# Mutating a minibinder against an Ltp-like lipoprotein

The target was a putative host cell surface-exposed lipoprotein from Pseudomonadota, containing an Ltp-like HTH region domain.

Target sequence: MLSSCGEGTVDPQGSVAESGLGEASADTLAVGSVSPTEDAADAGGGANKLTFPQMNAVRSARQYLEMSGFSRAGLIQQLSSDAGDGYSVEDATVAVDSLGADWNQNAARSAQEYLEMMGFSCQGLVEQLSSDFGDRYTSEQAQYGARQAGVC

Starting binder: DEFEKFKRRFREQMRAELRAFRERLREEGDDEDAEARIREFLLELMRRRNESYARFRKEYERRNQ

Modelled complex:
């Protein structure tokens, strides 16, 4: 455990969204999630366009992000897996994309969590973070996270 | 608060399991393959962690409803 960079910086949900969905600000297209999933219906206006299952999935997603870093794909999988919460992939995807999460900061959180458990080389940590059988960050997010944690 | 306590306890348990696994590999003398085996073991630990997170979260919700 060579570096314990400020854990406060690895909590992107608290610094970006403030709390909750950032509901007052999340109903604009400026959130940067002009994603194509159902954005014709959900991008139409209010933050309260989520269905009840999707709102429950948002609550669940926030709780998971309180516990550790997750990638976008990993959080969707966490919510939709049988061992997890069993949301549909569609509902989990809508919920996760509504969070306004900073996936680079989540990659940095995950990197720091790994380094608290054991040491890694730069390439080893990037591979762990971006593995389809692991955290499933994109390669760019994994590289960002490993650089922020100080091993790259 | 309860999330932080759970996270800390589980992290310490994972560290202990990793330490024991590394010690076992050291006794076997598998230096070249050790990093790959440790990463595979870590993937299994992370899967178990995510399952535990789901159980903890569901129990937390049940108690607070």
């Amino acid at each position: 455990m060579l570096s314990s960079c400020g854990e406060g910086t690895v909590d992107p949900q608290g610094s970006v969204a403030e709390s909750g969905l950032g509901e007052a600000s999340a109903d604009t297209l400026a959130v940067g999630s002009v994603s194509p999933t159902e954005d014709a219906a959900d991008a139409g206006g209010g933050a309260n366009k989520l269905t009840f299952p999707q709102m429950n999935a948002v609550r669940s997603a926030r709780q998971y992000l309180e516990m550790s870093g997750f990638s976008r794909a990993g959080l969707i999988q966490q919510l939709s897996s049988d061992a997890g919460d069993g949301y549909s992939v569609e509902d989990a995807t809508v919920a996760v994309d509504s969070l306004g999460a900073d996936w680079n900061q989540n990659a940095a959180r995950s990197a720091q969590e790994y380094l608290e458990m054991m040491g890694f080389s730069c390439q080893g940590l990037v591979e762990q973070l971006s593995s389809d059988f692991g955290d499933r960050y994109t390669s760019e997010q994994a590289q960002y996270g490993a650089r922020q944690a100080g091993v790259c | 608060d309860e999330f932080e306590k759970f996270k800390r306890r589980f992290r310490e348990q994972m560290r202990a399991e990793l330490r024991a696994f590394r010690e076992r590999l050291r006794e076997e003398g598998d230096d070249e393959d050790a990093e790959a085996r440790i990463r595979e073991f870590l993937l299994e630990l992370m899967r178990r962690r995510n399952e535990s997170y789901a159980r903890f979260r569901k129990e937390y919700e049940r108690r607070n409803q």

All structures and binding effects described here came from computation, not measurement.

## Step 1: Phe3→Leu + Phe56→Glu

Predicted engagement of the target by the Phe3→Leu + Phe56→Glu variant waned. Both original rings had rested against target Met67. Their replacements still reached it, but Leu3 lost target Gln63 and the binder shifted. A carboxylate is a poor partner for methionine, which may explain the decline.

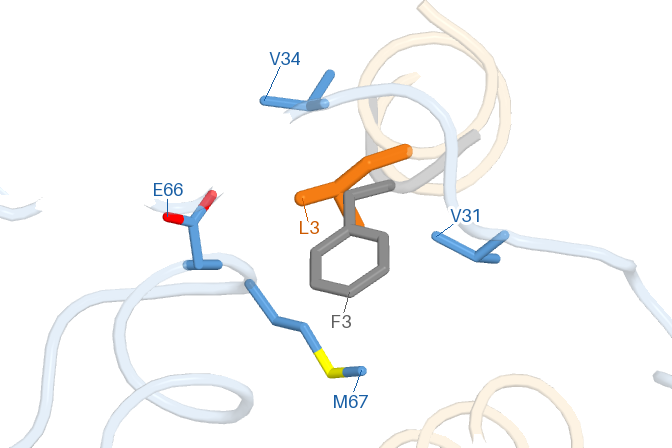
Phe3→Leu near target Glu66 and Met67, with the old binder overlaid on the new pose (old side chain gray, new orange, target blue). These views use one predicted model apiece and draw its polar contacts as dashes; only those that persist from model to model count as bonds in the text.

## Step 2: Leu43→Gln + Tyr53→His

Assessed for binding, the Leu43→Gln + Tyr53→His variant was predicted to match the running best. Gln43 stayed against target Phe133 and added a hydrogen bond to target Gln128. His53 preserved the tyrosine's packing with target Tyr64, Met67 and Phe70 and hydrogen-bonded to Ser68. The new polar contacts brought no net gain.

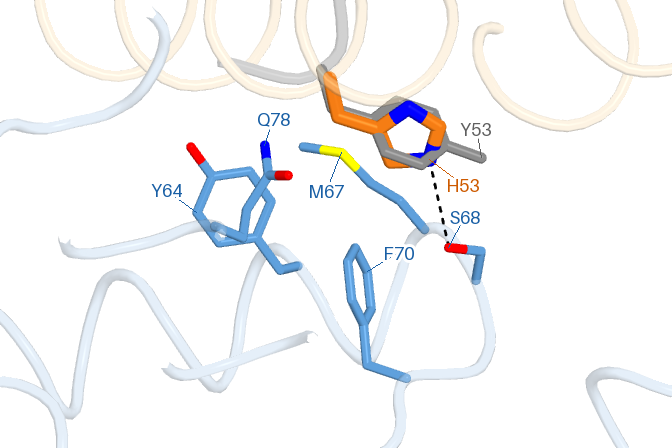
Tyr53→His among target Tyr64, Met67, Ser68 and Phe70.

## Step 3: Phe3→Leu + Leu42→Ile

With Phe3→Leu + Leu42→Ile, the binder was computed to bind about as strongly as the running best. Leu3 touched only target Met67. Ile42 left target Tyr114, Phe120 and Gln128 for Met118, suggesting that one hydrophobic contact could stand in for another.

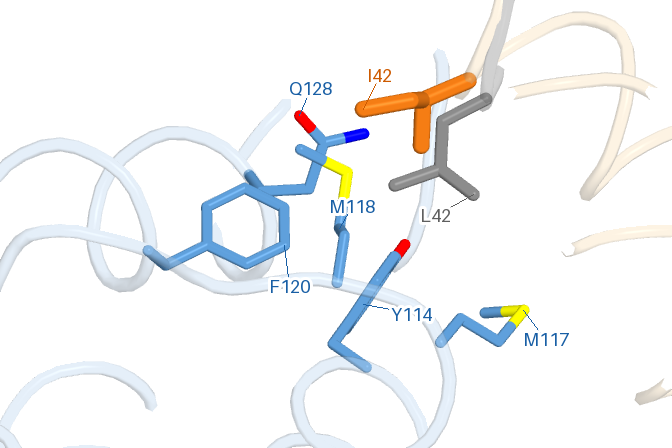
Leu42→Ile near target Tyr114, Met118 and Phe120.

## Step 4: Arg15→Trp + Glu61→Phe

Carrying Arg15→Trp + Glu61→Phe, the binder was expected to bind the target far less readily. Arg15 had lain against target Met117 and hydrogen-bonded to the Glu116 backbone, whereas tryptophan only grazed Met118. Phe61 gave up a salt bridge to target Arg59 and a hydrogen bond to Gln63. Its packing against Gln63, Glu66 and Met67 apparently could not repay these losses.

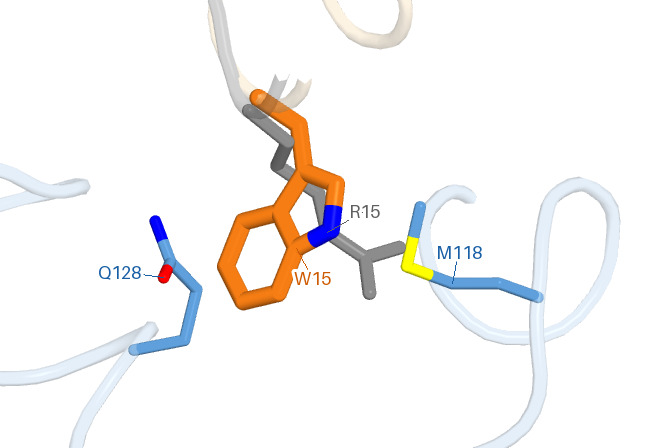
Arg15→Trp near target Met118 and Gln128, with the old binder overlaid on the new pose.

## Step 5: Leu18→Glu + Arg49→His

The Leu18→Glu + Arg49→His variant was predicted to bind far less avidly than the running best. It could not be placed reliably on the target, so its contacts were unknown. Leu18 had covered target Met117 and Met118, an unpromising site for a charge. Arg49 had bonded to target Ser68 and Glu113, perhaps beyond histidine's reach.

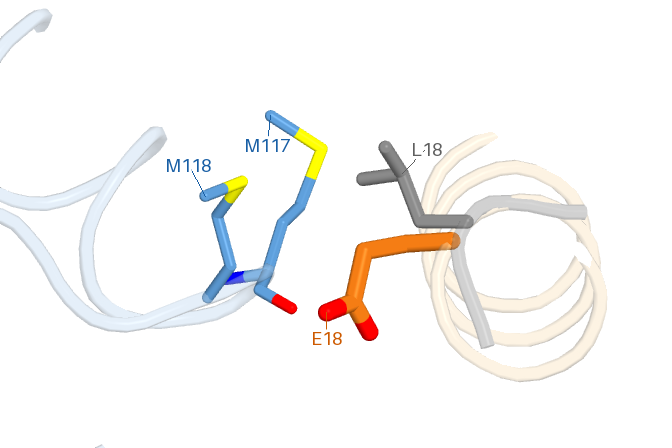
Leu18→Glu beside target Met117 and Met118, with the variant overlaid on the earlier pose.

## Step 6: Phe3→Tyr + Leu43→Phe

In the Phe3→Tyr + Leu43→Phe variant, the modelled interaction was preserved. Tyr3 kept the original ring's contacts. Phe43 spread beyond target Phe133 to Gln128, Ser131 and Gly134, while binder Arg15 lost its hydrogen bond to the target backbone. The broader contact yielded no overall advantage.

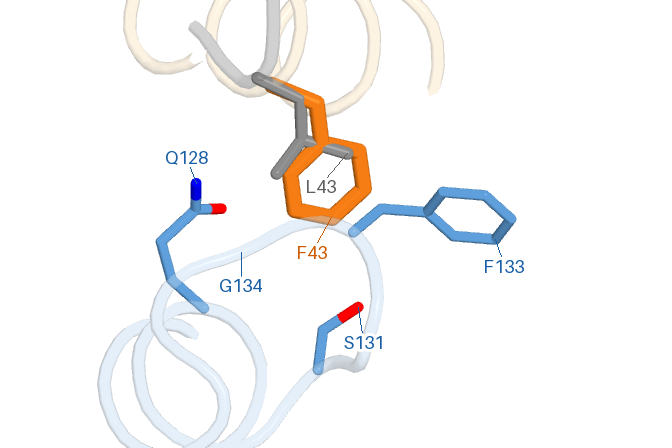
Leu43→Phe against target Gln128, Ser131, Phe133 and Gly134.

## Step 7: Leu42→Val + Met46→Glu

With Leu42→Val + Met46→Glu, computed engagement of the target waned. The shorter Val42 retained target Tyr114 but lost Phe120 and Gln128. Glu46 replaced packing against Tyr114 with a hydrogen bond, but sat close to target Asp135, where repulsion between carboxylates probably carried a cost.

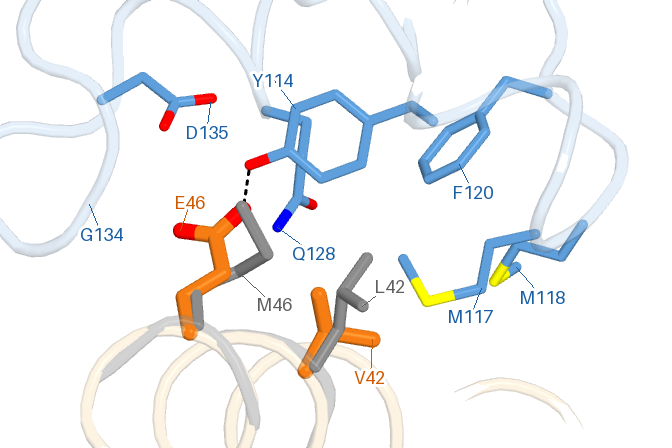
Leu42→Val + Met46→Glu near target Tyr114, Phe120 and Asp135.

## Step 8: Arg15→Tyr + Glu61→Gln

The Arg15→Tyr + Glu61→Gln variant bound less strongly than the running best in the prediction. Tyr15 remained on target Met117 without the bond to the Glu116 backbone. Gln61 merely brushed target Arg59 and Gln63. Since glutamine resembles glutamate in size, this suggested that the negative charge had held the side chain in place.

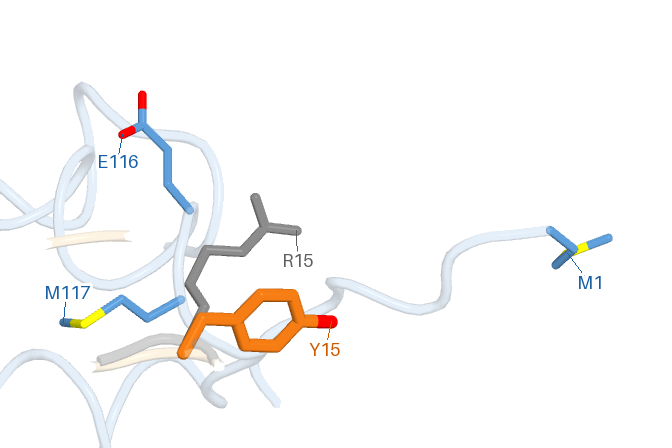
Arg15→Tyr beside target Glu116 and Met117.

## Step 9: Arg39→Trp + Glu61→Arg

The binder with Arg39→Trp + Glu61→Arg was predicted to bind much more weakly than the running best. Trp39 exchanged a salt bridge with target Glu127 for packing on Ser131. Arg61 brought a positive charge up to target Arg59, plausibly turning attraction into repulsion.

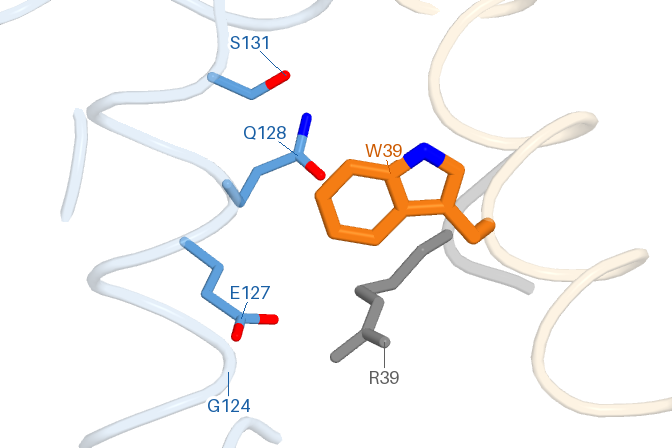
Arg39→Trp near target Glu127 and Ser131.

## Step 10: Leu42→Gln + Glu61→Asp

After Leu42→Gln + Glu61→Asp, the modelled binder bound the target far less readily. Asp61 kept the bonds to target Arg59 and Gln63. Gln42 lost target Tyr114 and Gln128 and lay against Met118 and Phe120. An amide in these nonpolar surroundings seemed the likelier liability.

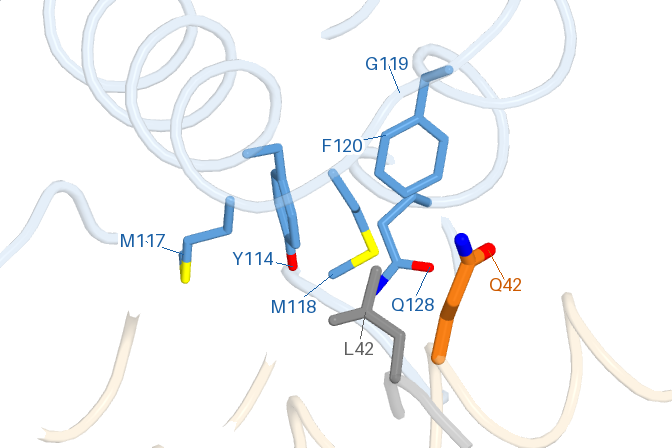
Leu42→Gln near target Tyr114, Met118 and Phe120.

## Step 11: Arg15→Lys + Leu43→Asn

The Arg15→Lys + Leu43→Asn variant was expected to bind more avidly than the running best. Lys15 stayed on target Met117 but dropped the backbone hydrogen bond. Asn43 kept target Phe133 and hydrogen-bonded to Gln128. Gln43 had made that bond without a net gain, so the contacts did not fully explain the improvement. Both mutations were carried forward.

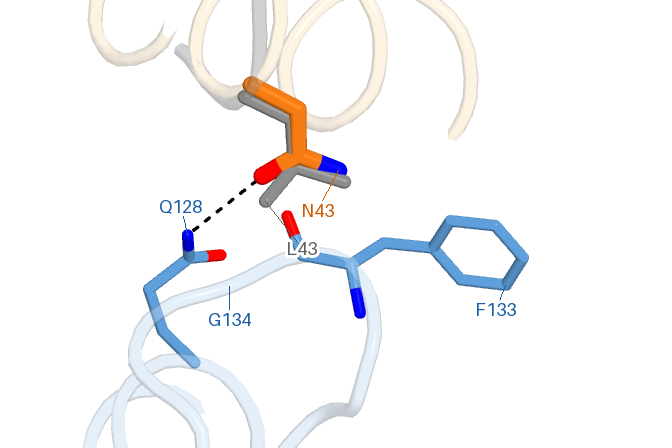
Leu43→Asn beside target Gln128 and Phe133.

## Step 12: Leu42→Val + Phe56→Leu

In the Leu42→Val + Phe56→Leu variant, the predicted interaction held steady. Val42 moved from target Tyr114 and Gln128 to Met118, and Leu56 lost target Met67. This tolerance suggested that the glutamates in steps 1 and 7 had mattered more than the loss of Phe56 or Leu42.

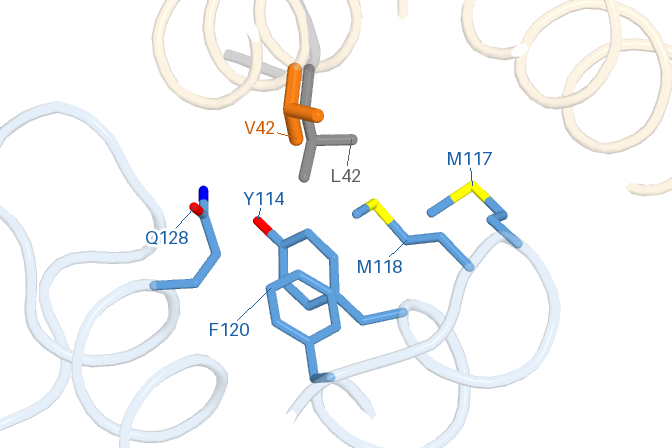
Leu42→Val near target Tyr114, Met118 and Gln128.

## Step 13: Leu42→Phe + Arg57→Ala

Predicted engagement by the Leu42→Phe + Arg57→Ala variant declined. Phe42 extended its packing to target Met117, Met118 and Phe120. Arg57, however, had packed and hydrogen-bonded along target Ser60, Gln63 and Tyr64, touched Met67 and paired with Asp85. Alanine left that site almost empty, and binder Glu61 also lost its salt bridge. These losses probably outweighed the added packing.

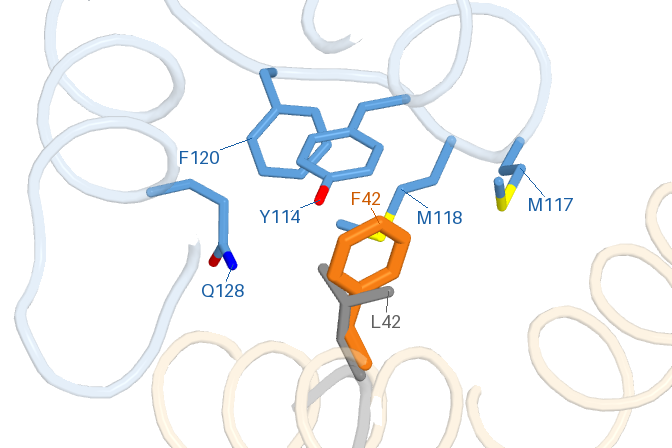
Leu42→Phe among target Tyr114, Met117, Met118 and Phe120.

## Step 14: Arg11→Pro + Arg57→Met

The Arg11→Pro + Arg57→Met variant was computed to bind about as strongly as the running best. Pro11 gave up a salt bridge to target Glu116. Met57 lost arginine's polar bonds but still lay along target Ser60, Gln63, Tyr64 and Met67, suggesting that filling this site mattered more than charge.

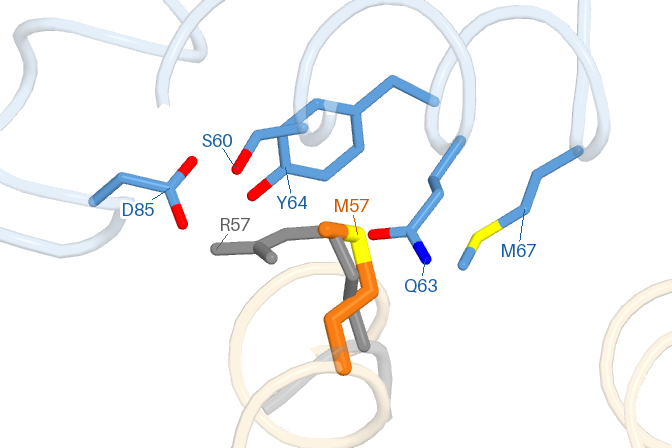
Arg57→Met along target Ser60, Gln63, Tyr64 and Met67.

## Step 15: Met46→Val + Arg57→Phe

With Met46→Val + Arg57→Phe, predicted binding was level with the running best. Val46 retained target Tyr114. Phe57 covered target Gln63, Tyr64 and Met67 with no salt bridge to Asp85, again consistent with a need for bulk.

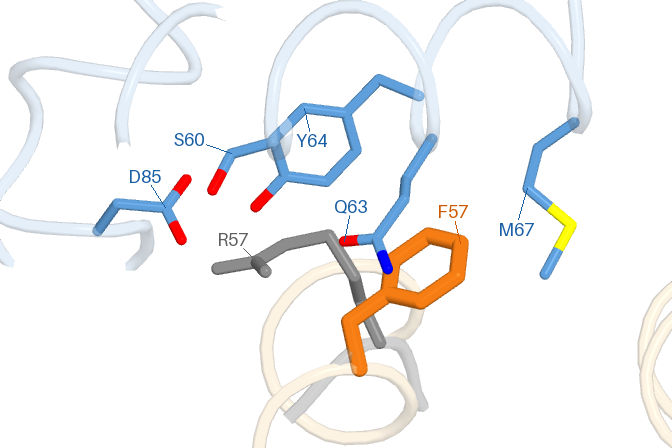
Arg57→Phe near target Gln63, Tyr64, Met67 and Asp85.

## Step 16: Phe3→Leu + Leu42→Thr

Bearing Phe3→Leu + Leu42→Thr, the binder was expected to bind the target less readily. Leu3 kept only target Met67, and Thr42 only target Gln128. Because Leu3 had been tolerated alongside the nonpolar Ile42, threonine's smaller, more polar side chain was the probable cause.

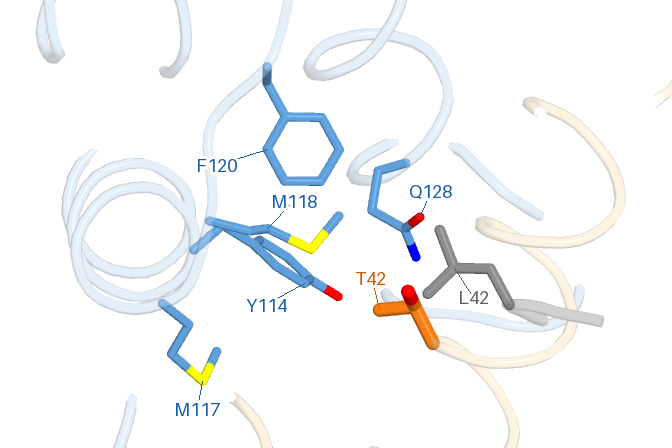
Leu42→Thr near target Tyr114, Phe120 and Gln128.

## Step 17: Phe3→Leu + Lys7→Ala

The Phe3→Leu + Lys7→Ala variant was predicted to bind more avidly than the running best. Leu3 retained target Gln63 and Met67 but lost Glu66. Ala7 still touched Met67 and removed a positive charge near target Arg109. Binder Phe6 gained contact with Met67, while binder Arg11 left target Glu116 to hydrogen-bond with Ser68 and the Met67 backbone.

Relief of repulsion and this rearrangement may both have helped, although neither mutation was tested alone. Both were carried forward.

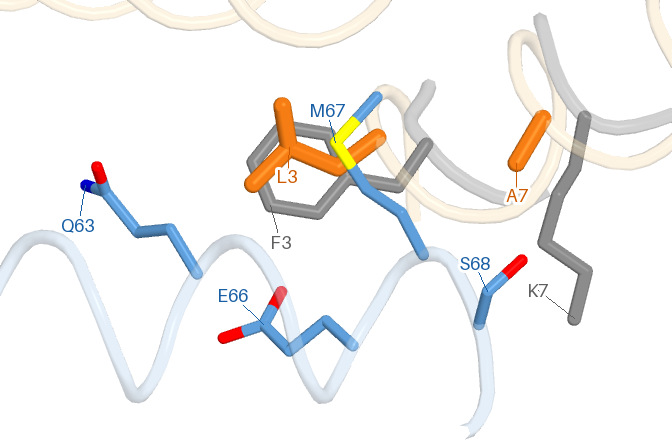
Phe3→Leu + Lys7→Ala beside target Gln63, Glu66 and Met67.

## Step 18: Glu35→Pro + Glu61→Asp

In the Glu35→Pro + Glu61→Asp variant, the computed interaction was preserved despite a shift in pose. Binder position 35 made no persistent target contact with either residue. Asp61 kept the salt bridge to target Arg59 and added a hydrogen bond to Gln63, supporting the inference that Gln42 had caused the decline in step 10.

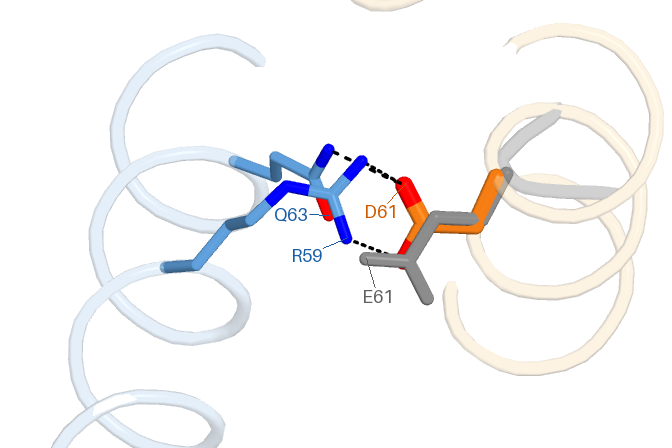
Glu61→Asp beside target Arg59 and Gln63, with the old binder overlaid on the new pose.

## Step 19: Arg49→Trp + Ala54→Gly

Modelled engagement by the Arg49→Trp + Ala54→Gly variant fell sharply. Trp49 traded a hydrogen bond to target Ser68 for packing on Met117, and binder Arg11 and Tyr53 lost their bonds to that serine too. Gly54 lost the contact with target Gly84 and may have loosened the binder's helix. Either mutation could have been responsible.

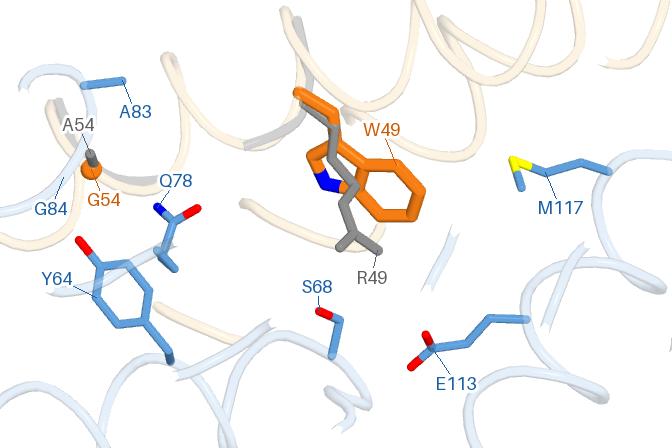
Arg49→Trp + Ala54→Gly near target Ser68, Gly84 and Met117.

## The final design

The best design came from step 17 and carried Phe3→Leu + Lys7→Ala + Arg15→Lys + Leu43→Asn. It was predicted to bind far more strongly than the starting binder, through a confidently modelled interface.

Final binder: DELEKFARRFREQMKAELRAFRERLREEGDDEDAEARIREFLNELMRRRNESYARFRKEYERRNQ

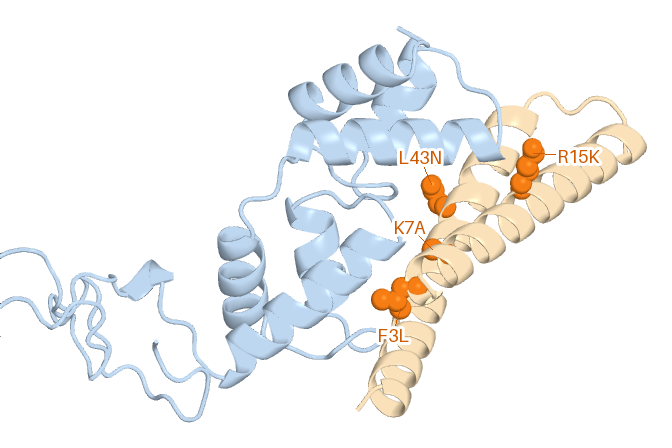
The final complex, with the target pale blue, the binder pale orange and side chains that differ from the start as orange spheres.

## What the predictions favor

The predictions favored nonpolar cover for the target's methionines and aromatic rings. Binder Leu3, Phe6, Ala7 and Tyr53 surrounded target Met67, while binder Met14, Lys15, Leu18 and Ile38 covered target Met117 and Met118. Binder positions 42 and 46, against target Tyr114, accepted several hydrophobic shapes but fared worse in variants that made them polar.

Among polar contacts, the predictions favored an acid at binder position 61 facing target Arg59, and Arg49 bonded to target Ser68. Position 57 appeared to need a long or bulky side chain, not necessarily a charged one. The best design also paired binder Asn43 with target Gln128 and kept the flexible Lys15, where aromatic replacements had accompanied weaker predicted binding.

The features to avoid were like charges near target Arg59, Arg109 or Asp135, acids against the methionines, and large rings in place of the binder's charged contacts. Because every step combined mutations, these preferences remain inferences.